Designing a minibinder for a YdhG-like domain-containing protein

The target is a YdhG-like domain-containing protein, or possibly one domain of it, with this sequence: MNNEIHNYIQKQKSPQKDICRRLRRLIFKTIPGVKEEMKWGVPVFAGGKFYIGALKKQVNLGFSVKGLAKKEAALFEGGGKLMRHIKIGTLKDIDEKRIVKLLKMVNKKSKCEKNCF

Its binding site is a set of strands bordered by loops, and the 94-residue helical minibinder that faces it starts as: SEEEIMEEEIKKALAKIKKLSEKQFAKVKEAFKKGEDNAYSLLIELKFSHRLLVNATKKKMEKQGVSPETVKKMEDRLFAILEKQEKKDLKELD

In silico complex, binder last:
């Protein structure tokens, strides 16, 4: 268990704390053995393909969109060419089937073949 | 010499990183100050852009026939500079 990421999540207020826990669990369930580390002030997964960022009113689940088709990148919020996200304001907003599909697509298709770095 | 190539490529890469950062980090700071939804995505977009520049430098040096040892020296120097700046940036965003 990564102690730095555990501590990051434990510091969050509710509901962000519970959302972060749920998202972290879902990432590991979907991508067994995924590498996790603290980077840029947030938990980062799969060498930069994903992040979990707690904000004042929501949690963002971040996705590297490098190498995705335009239609695929359009599934995500934000205007970045490399990093976008989906916004999660409450536990109720967690659509696990949708998130699992997005995680699998990005893990397979994002151009981080030898890490994003 | 390979050392001269490395020093010139590091100089060029740092200049590009500085130009990109001056423009984009102002946007990152504003997003964090205002609590905008995209604050972390903007920060990470910038950090990815920096690392893409290092990789482009690596590929250029490899095409010039520079040894893997010298390419690694270049990477280590640029990443050390980037990591130091990342710590400063994160403190400024606090």
């Amino acid at each position: 268990m990564n102690n730095e990421i555990h501590n990051y999540i434990q510091k969050q207020k509710s509901p962000q704390k519970d959302i972060c826990r749920r998202l972290r669990r879902l990432i590991f369930k979907t991508i067994p053995g995924v590498k996790e580390e603290m980077k840029w002030g947030v938990p980062v997964f799969a060498g930069g393909k994903f992040y979990i960022g707690a904000l004042k009113k929501q949690v963002n689940l971040g996705f590297s969109v490098k190498g995705l088709a335009k239609k695929e990148a359009a599934l995500f919020e934000g205007g970045g060419k490399l990093m976008r996200h989906i916004k999660i304001g409450t536990l109720k907003d967690i659509d696990e089937k949708r998130i699992v599909k997005l995680l699998k697509m990005v893990n397979k298709k994002s151009k981080c073949e030898k890490n994003c770095f | 010499s390979e050392e001269e190539i490395m020093e010139e490529e590091i100089k060029k890469a740092l200049a590009k990183i500085k130009k990109l950062s001056e423009k984009q980090f102002a946007k990152v700071k504003e997003a964090f100050k205002k609590g905008e939804d995209n604050a972390y995505s903007l920060l990470i977009e910038l950090k990815f852009s920096h690392r893409l520049l290092v990789n482009a430098t690596k590929k250029k040096m490899e095409k010039q026939g520079v040894s893997p040892e010298t390419v690694k020296k270049m990477e280590d120097r640029l990443f050390a500079i980037l990591e130091k700046q990342e710590k400063k940036d994160l403190k400024e965003l606090d």

The target's strands contribute Val42, Tyr51, Leu55 and Met83, along with the polar Gln58, Asn60, His85 and Lys87. Its loops add Trp40, Lys81, Leu82, Cys116 and Phe117. All structures and binding effects described here are computed, and none has been measured.

1. What does L43P/E45L/L52I, in the binder's second helix, do to the starting design? Result: It ranks far worse. The variant cannot be placed reliably on the target, so its contacts are unknown. Proline tends to break helices, and leucine cannot make the hydrogen bonds from binder Glu45 to the backbone of target Lys81, Leu82 and Met83. Either could contribute, but neither is isolated.

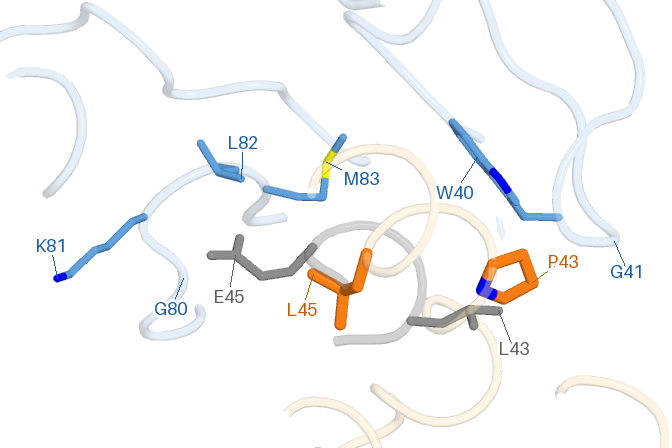
E45L and L43P are laid onto the earlier pose near target Trp40 and Gly80 to Met83, with old side chains gray, new ones orange and target residues blue. The close-ups each come from a single predicted structure, whose polar contacts are dashed; the discussion ignores those that don't recur across predictions.

2. How does R51H, further along that helix, fare? Result: It comes out behind in the prediction. Binder Arg51 rests against target Phe117 and near the like charge of target Lys39. Histidine keeps the Phe117 contact and removes the apparent repulsion, so the contacts do not explain the decline.

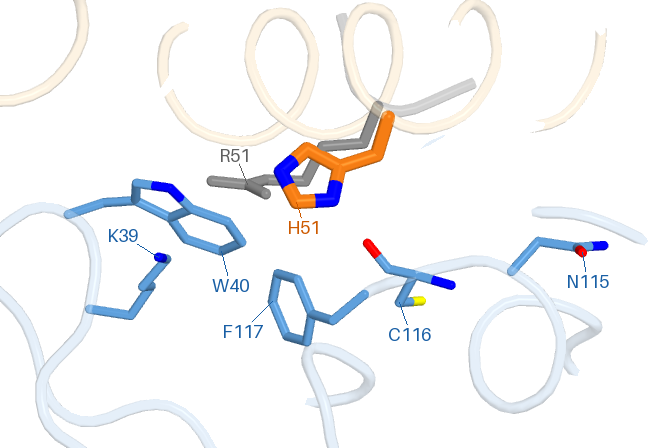
R51H is shown with target Lys39, Trp40 and Phe117.

3. Does moving a side-chain branch with I44L, in the second helix, matter? Result: The mutation is predicted to boost binding, and this becomes the best design so far. Leucine keeps isoleucine's contacts with target Trp40, Tyr51 and Met83 and also reaches Phe117, which suggests that its shape suits this hydrophobic patch better. Nearby, binder Lys47 gains target Phe117, while binder Phe48 trades target Trp40 and Gly48 for Lys66.

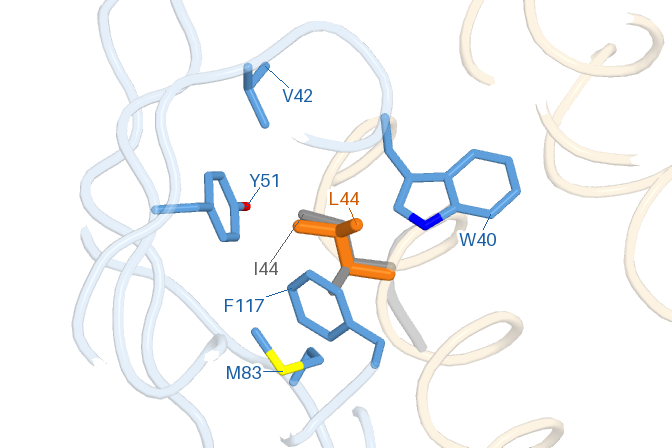
I44L is shown among target Trp40, Val42, Tyr51, Met83 and Phe117.

4. What follows from N38F/L43I/R51Y, spanning the second helix and the loop before it? Result: The variant is expected to be a much weaker binder. It sits differently on the target, and binder positions 38 and 43 lose their faint contacts. Binder Arg51 lies against target Cys116 and Phe117, whereas tyrosine hydrogen-bonds to target Glu37 and meets Lys39, Trp40, Gly47 and Gly48. The shift cannot be assigned to one mutation.

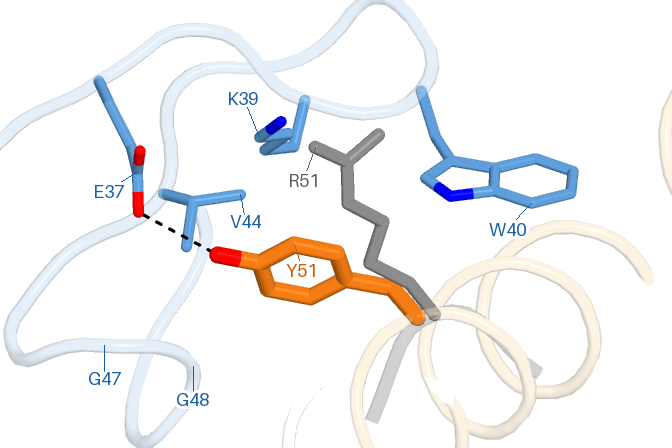
R51Y is shown near target Glu37, Lys39 and Trp40, with the old binder laid onto the new pose.

5. What if K47G removes a side chain from the second helix? Result: The ranking hardly moves, and the variant is set aside. The lysine's contacts with target Trp40 and Phe117 fade, while binder Ser41 and Glu45 gain contact with target Met83. The lysine may be dispensable, or these changes may cancel.

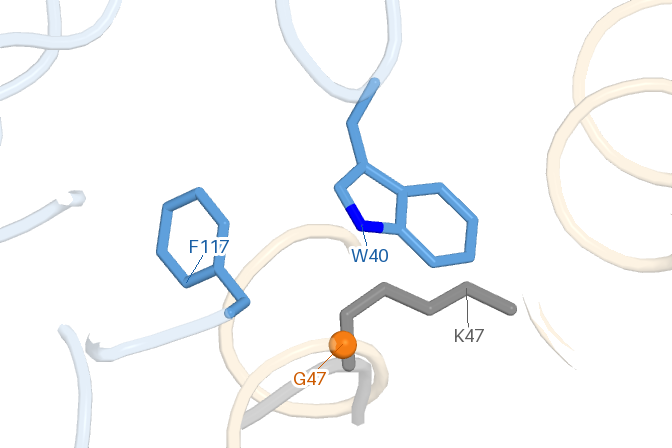
K47G is shown beside target Trp40 and Phe117.

6. How does L90M, in the third helix, compare? Result: Predicted binding is about the same, and leucine stays. Both side chains lean on target Trp40, so either hydrophobic residue appears able to cover that ring.

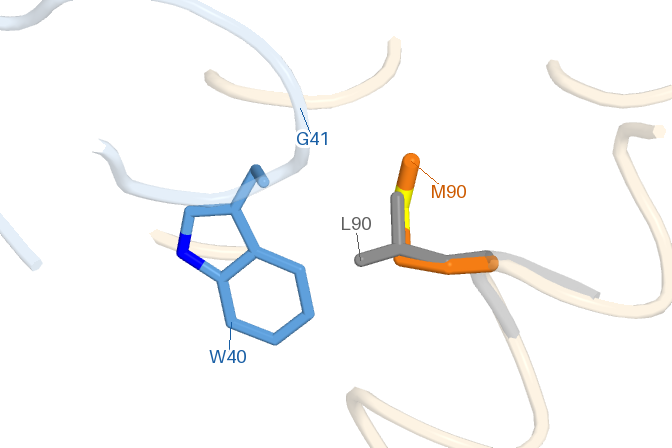
L90M is shown with target Trp40 and Gly41.

7. What does a negative charge in the loop, from N38E, do? Result: It comes out level in the prediction and is not kept. Asparagine only grazes target Gly78 and His85, while glutamate settles against both and hydrogen-bonds to the Gly79 backbone. Losses elsewhere, including binder Lys47's contact with target Phe117, may offset the gain.

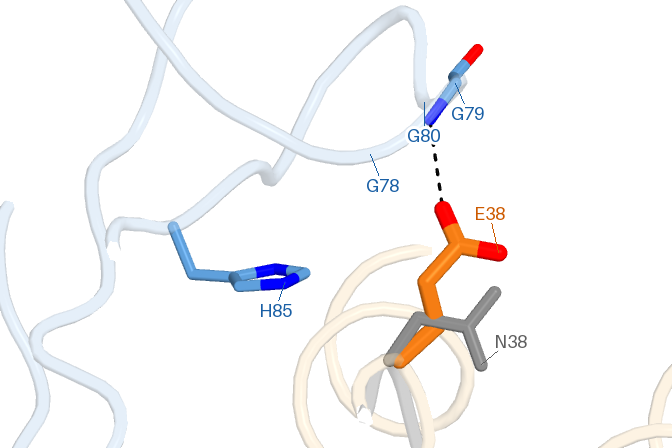
N38E is shown near target Gly78, Gly79, Gly80 and His85.

8. What is the effect of Y40G/S41N/F48Y, all in the second helix? Result: It is predicted to diminish binding sharply, and no dependable bound arrangement emerges. Glycine removes the ring that covers target Val42, Tyr51, Gly53 and Leu55. Asparagine replaces a serine that hydrogen-bonds to target Tyr51, Arg84 and His85, and tyrosine adds a hydroxyl to a ring lying against target Leu82 and Met83. Any of these could be costly.

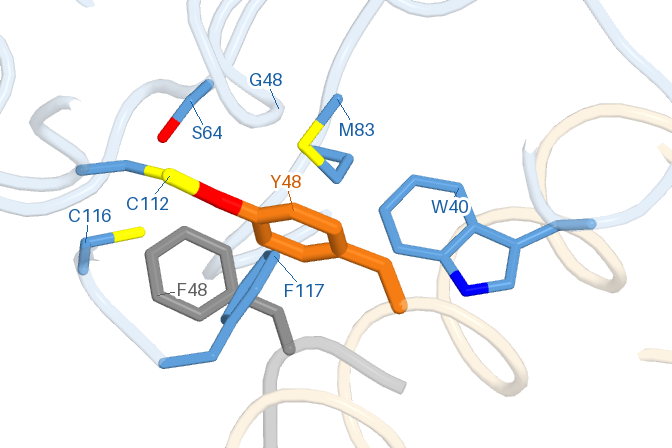
F48Y is shown among target Trp40, Met83, Cys112, Cys116 and Phe117.

9. Where does S41D/K47G/H50Q, in the same helix, land? Result: It comes out far ahead in the prediction, and all three mutations join I44L in the best design so far. Binder Asp41 keeps hydrogen bonds to target Tyr51 and His85, gives up serine's backbone-mediated ones, and nestles against Met83, Arg84 and His85. Binder Tyr40 gains a hydrogen bond to the target's Ala54 backbone, and binder Leu44 reaches target Val42. The new Gly47 and Gln50 only brush the target, and K47G alone is neutral. An acid beside arginine and histidine is therefore a plausible cause, though S41D is not isolated.

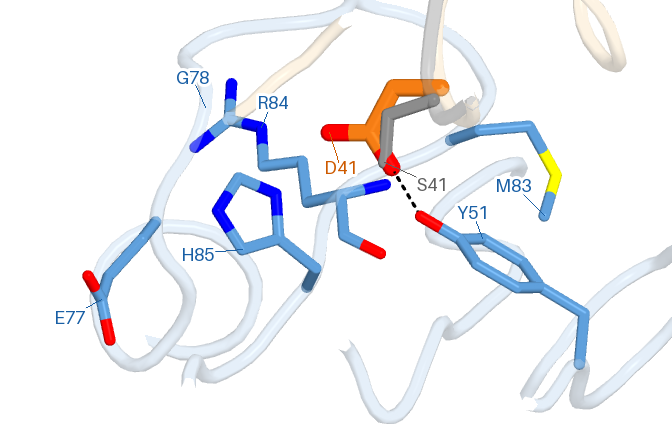
S41D is shown with target Tyr51, Met83, Arg84 and His85.

10. What does L52I, in the second helix, do by itself? Result: It ranks about the same, so leucine remains. Isoleucine keeps the contact with target Leu82 and loses the one with Lys66, which seems to count for little at this position.

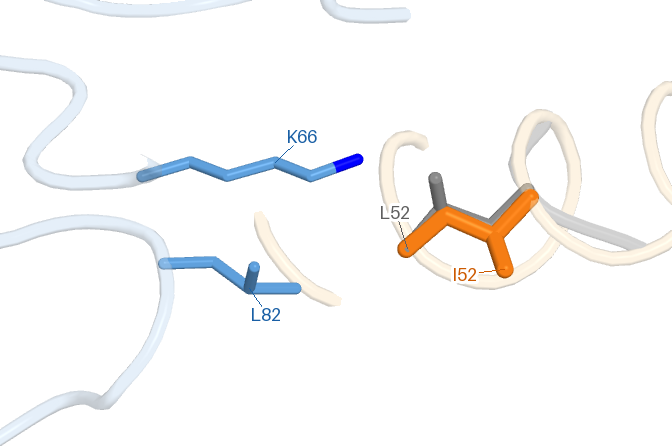
L52I is shown beside target Lys66 and Leu82.

11. What happens when D41E lengthens that second-helix acid by one carbon? Result: The mutation is expected to hurt greatly. Glutamate still hydrogen-bonds to target Tyr51 and His85, but binder Leu44 loses target Met83, and binder Glu45 loses its bonds to the backbone of target Lys81 and Leu82. The longer side chain probably keeps its partners by disturbing how the helix sits.

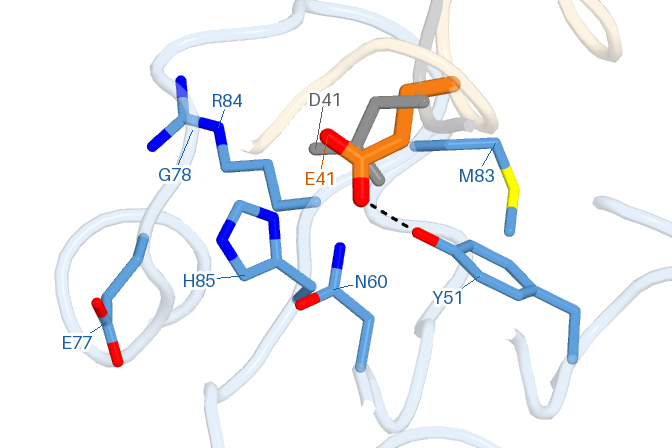
D41E is shown with target Tyr51, Asn60, Met83, Arg84 and His85.

12. And when E45D shortens the acid one helical turn away? Result: The prediction is essentially unchanged, and glutamate is retained. Aspartate still touches target Leu82 but makes none of glutamate's hydrogen bonds to the backbone of Lys81, Leu82 and Met83. Those bonds appear dispensable here, so their loss alone is unlikely to explain variant 11.

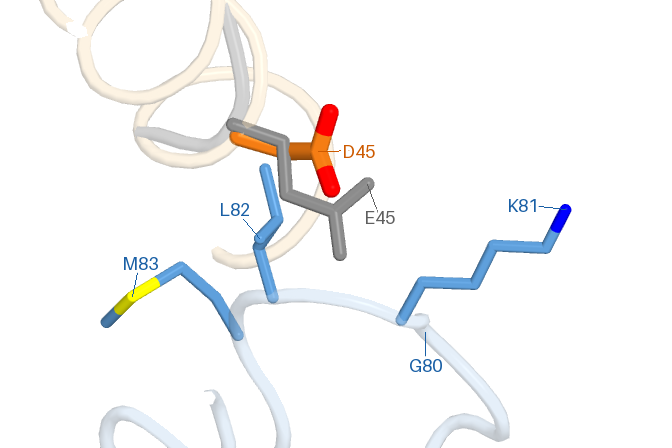
E45D is shown next to target Gly80, Lys81, Leu82 and Met83.

13. How does a hydrophobic residue at that position, from E45I, perform? Result: This variant ranks worse. Isoleucine contacts target Leu82 and Met83 without hydrogen bonds, while binder Phe48 loses target Met83 and binder Leu52 loses target Leu82. Since aspartate manages without those bonds, likelier causes are the missing negative charge near target Lys81 or the disturbed packing of the neighbors.

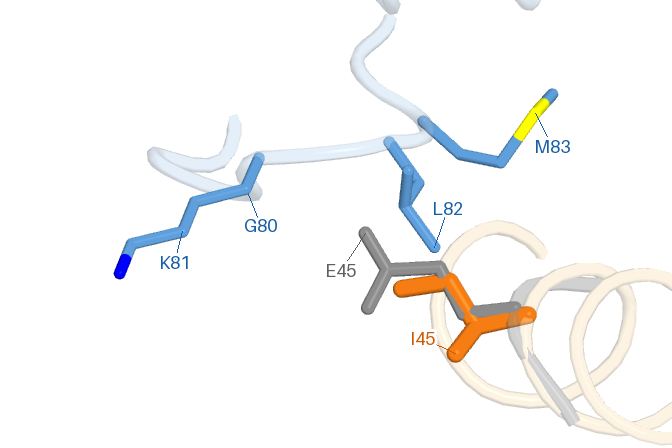
E45I is shown next to target Gly80, Lys81, Leu82 and Met83.

14. Does neutralizing a loop residue with D37N change anything? Result: It is expected neither to help nor to hurt, and aspartate stays. Asparagine loses the salt bridge to target Lys87 but still hydrogen-bonds to target Gln58 and, through its own backbone, to Asn60. The charge seems optional when these bonds remain.

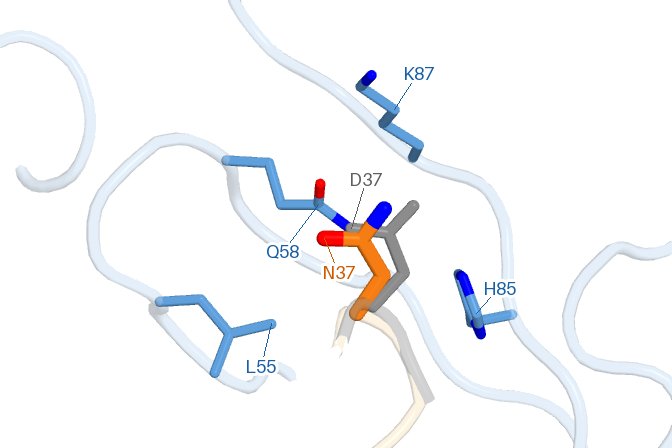
D37N is shown with target Leu55, Gln58, His85 and Lys87.

15. What comes of N38D/L44M/G47F, in the loop and second helix? Result: The variant falls far behind in the prediction. Binder Met44 keeps target Trp40, Tyr51 and Met83 but lacks leucine's reach to Val42 and Phe117. Binder Phe47 now lies on target Trp40, which binder Leu43 and Leu46 lose, and binder Asp38 scarcely meets the target. Poorer packing around Trp40 is a reasonable inference, with no single mutation shown responsible.

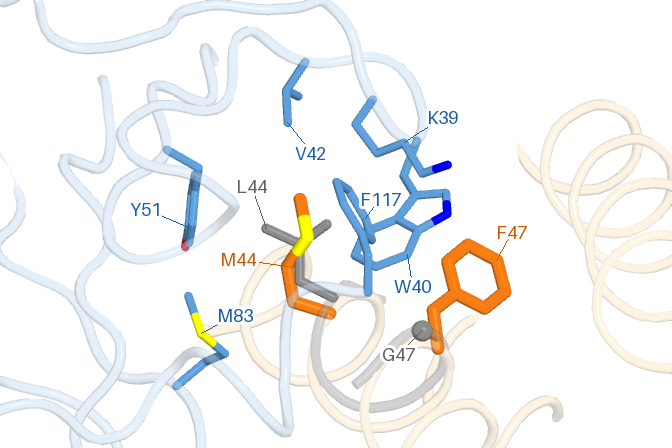
L44M and G47F are shown among target Trp40, Val42, Tyr51, Met83 and Phe117.

16. What about E36D, in the loop? Result: It ranks level with the best design so far and is not adopted. Either acid merely skims target Leu55, so length probably matters little at this edge of the interface.

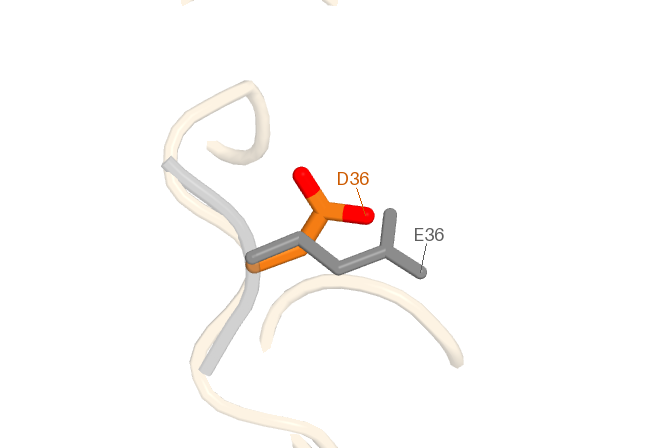
E36D is shown with no target residue close enough to be drawn.

17. How does the second helix take D41V/F48W/Q50K? Result: A far weaker binder is expected. Binder Val41 touches only target Met83, giving up aspartate's hydrogen bonds to Tyr51 and His85. Binder Trp48 adds target Ser64 and Cys112 to phenylalanine's contacts, and binder Lys50 finds no lasting partner. The lost polar bonds are a likely cause, though tryptophan's bulk may also contribute.

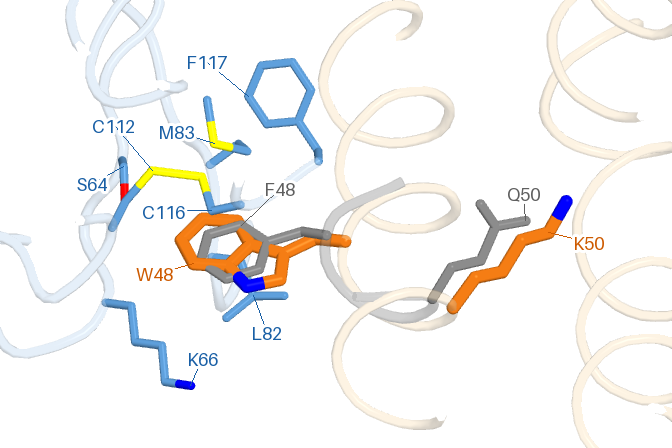
F48W and Q50K are shown with target Ser64, Lys66, Leu82, Met83, Cys112 and Phe117.

18. What does L44F/R51Q/L90F do across the second and third helices? Result: It is predicted to diminish binding greatly. Both phenylalanines keep the leucines' contacts, and binder Phe44 adds target Val44. Binder Gln51 hydrogen-bonds to the backbone of target Cys116 and Phe117 in place of Asn115. However, binder Leu46 loses target Trp40, binder Leu52 loses target Leu82, and binder Glu86 loses its salt bridge to target Lys39. The larger rings may hold their neighbors off the surface, or arginine may be missed, as variant 2 suggests.

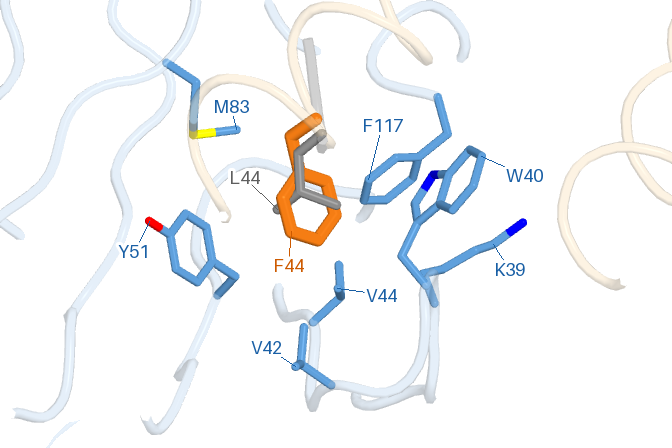
L44F is shown among target Trp40, Val42, Val44, Tyr51, Met83 and Phe117.

19. How does D37G/E45K/L90H, in the loop and those same helices, turn out? Result: It ranks much worse. Binder Gly37 keeps its backbone bond to target Asn60 but loses Gln58 and Lys87. Binder Lys45 hardly reaches target Leu82 and Met83 and reverses the charge near Lys81. Binder His90 keeps leucine's contacts and adds a hydrogen bond to the target's Trp40 backbone. The losses at 37 and 45 are the likelier explanation, though the effects are not separated.

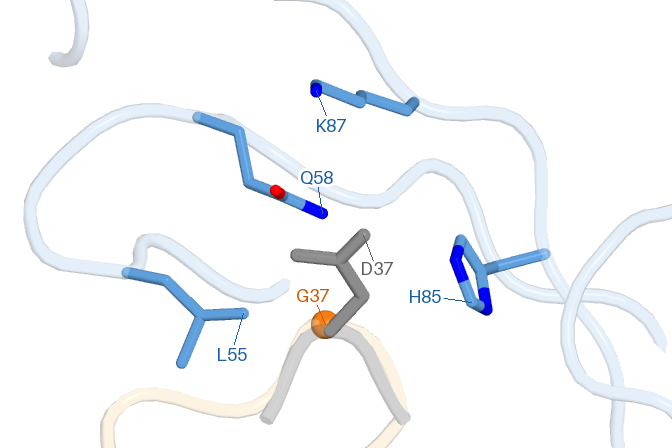
D37G is shown with target Leu55, Gln58, His85 and Lys87.

The best design overall is variant 9, which carries S41D/I44L/K47G/H50Q relative to the start. It ranks far better than the starting design, and its interface is predicted with confidence. Its sequence is: SEEEIMEEEIKKALAKIKKLSEKQFAKVKEAFKKGEDNAYDLLLELGFSQRLLVNATKKKMEKQGVSPETVKKMEDRLFAILEKQEKKDLKELD

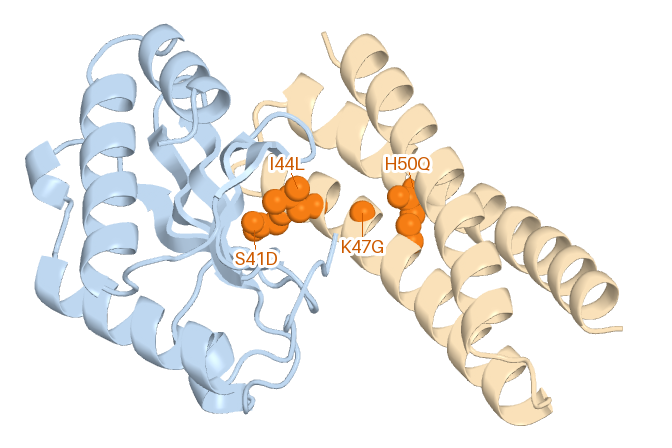
The whole final complex is shown with the target pale blue, the binder pale orange and the side chains that differ from the start as orange spheres.

The predictions favor a binder that lays a closely fitting hydrophobic helix face across this site. Binder Tyr40 covers target Val42, Tyr51 and Leu55, binder Leu44 sits among target Trp40, Tyr51, Met83 and Phe117, and binder Phe48 spans target Leu82, Met83, Cys116 and Phe117. Leucine in place of isoleucine at 44 is the only gain traced to a single mutation. From the third helix, binder Glu86 and a leucine or methionine at 90 help cover target Trp40.

Among the binder's polar positions, the predictions favor aspartate at 41, facing target Tyr51 and His85, where even glutamate is heavily penalized. They accept either acid at 45 and either aspartate or asparagine at 37, and they prefer arginine to histidine at 51. Binder positions 36, 38, 47 and 52 tolerate the single mutations tried.

The predictions argue against a longer acid at 41 and isoleucine at 45. With less certainty, because the mutations come in groups, they also disfavor proline within the second helix, removal of the Tyr40 ring, valine at 41, lysine at 45 and extra bulk at 44, 47 or 48.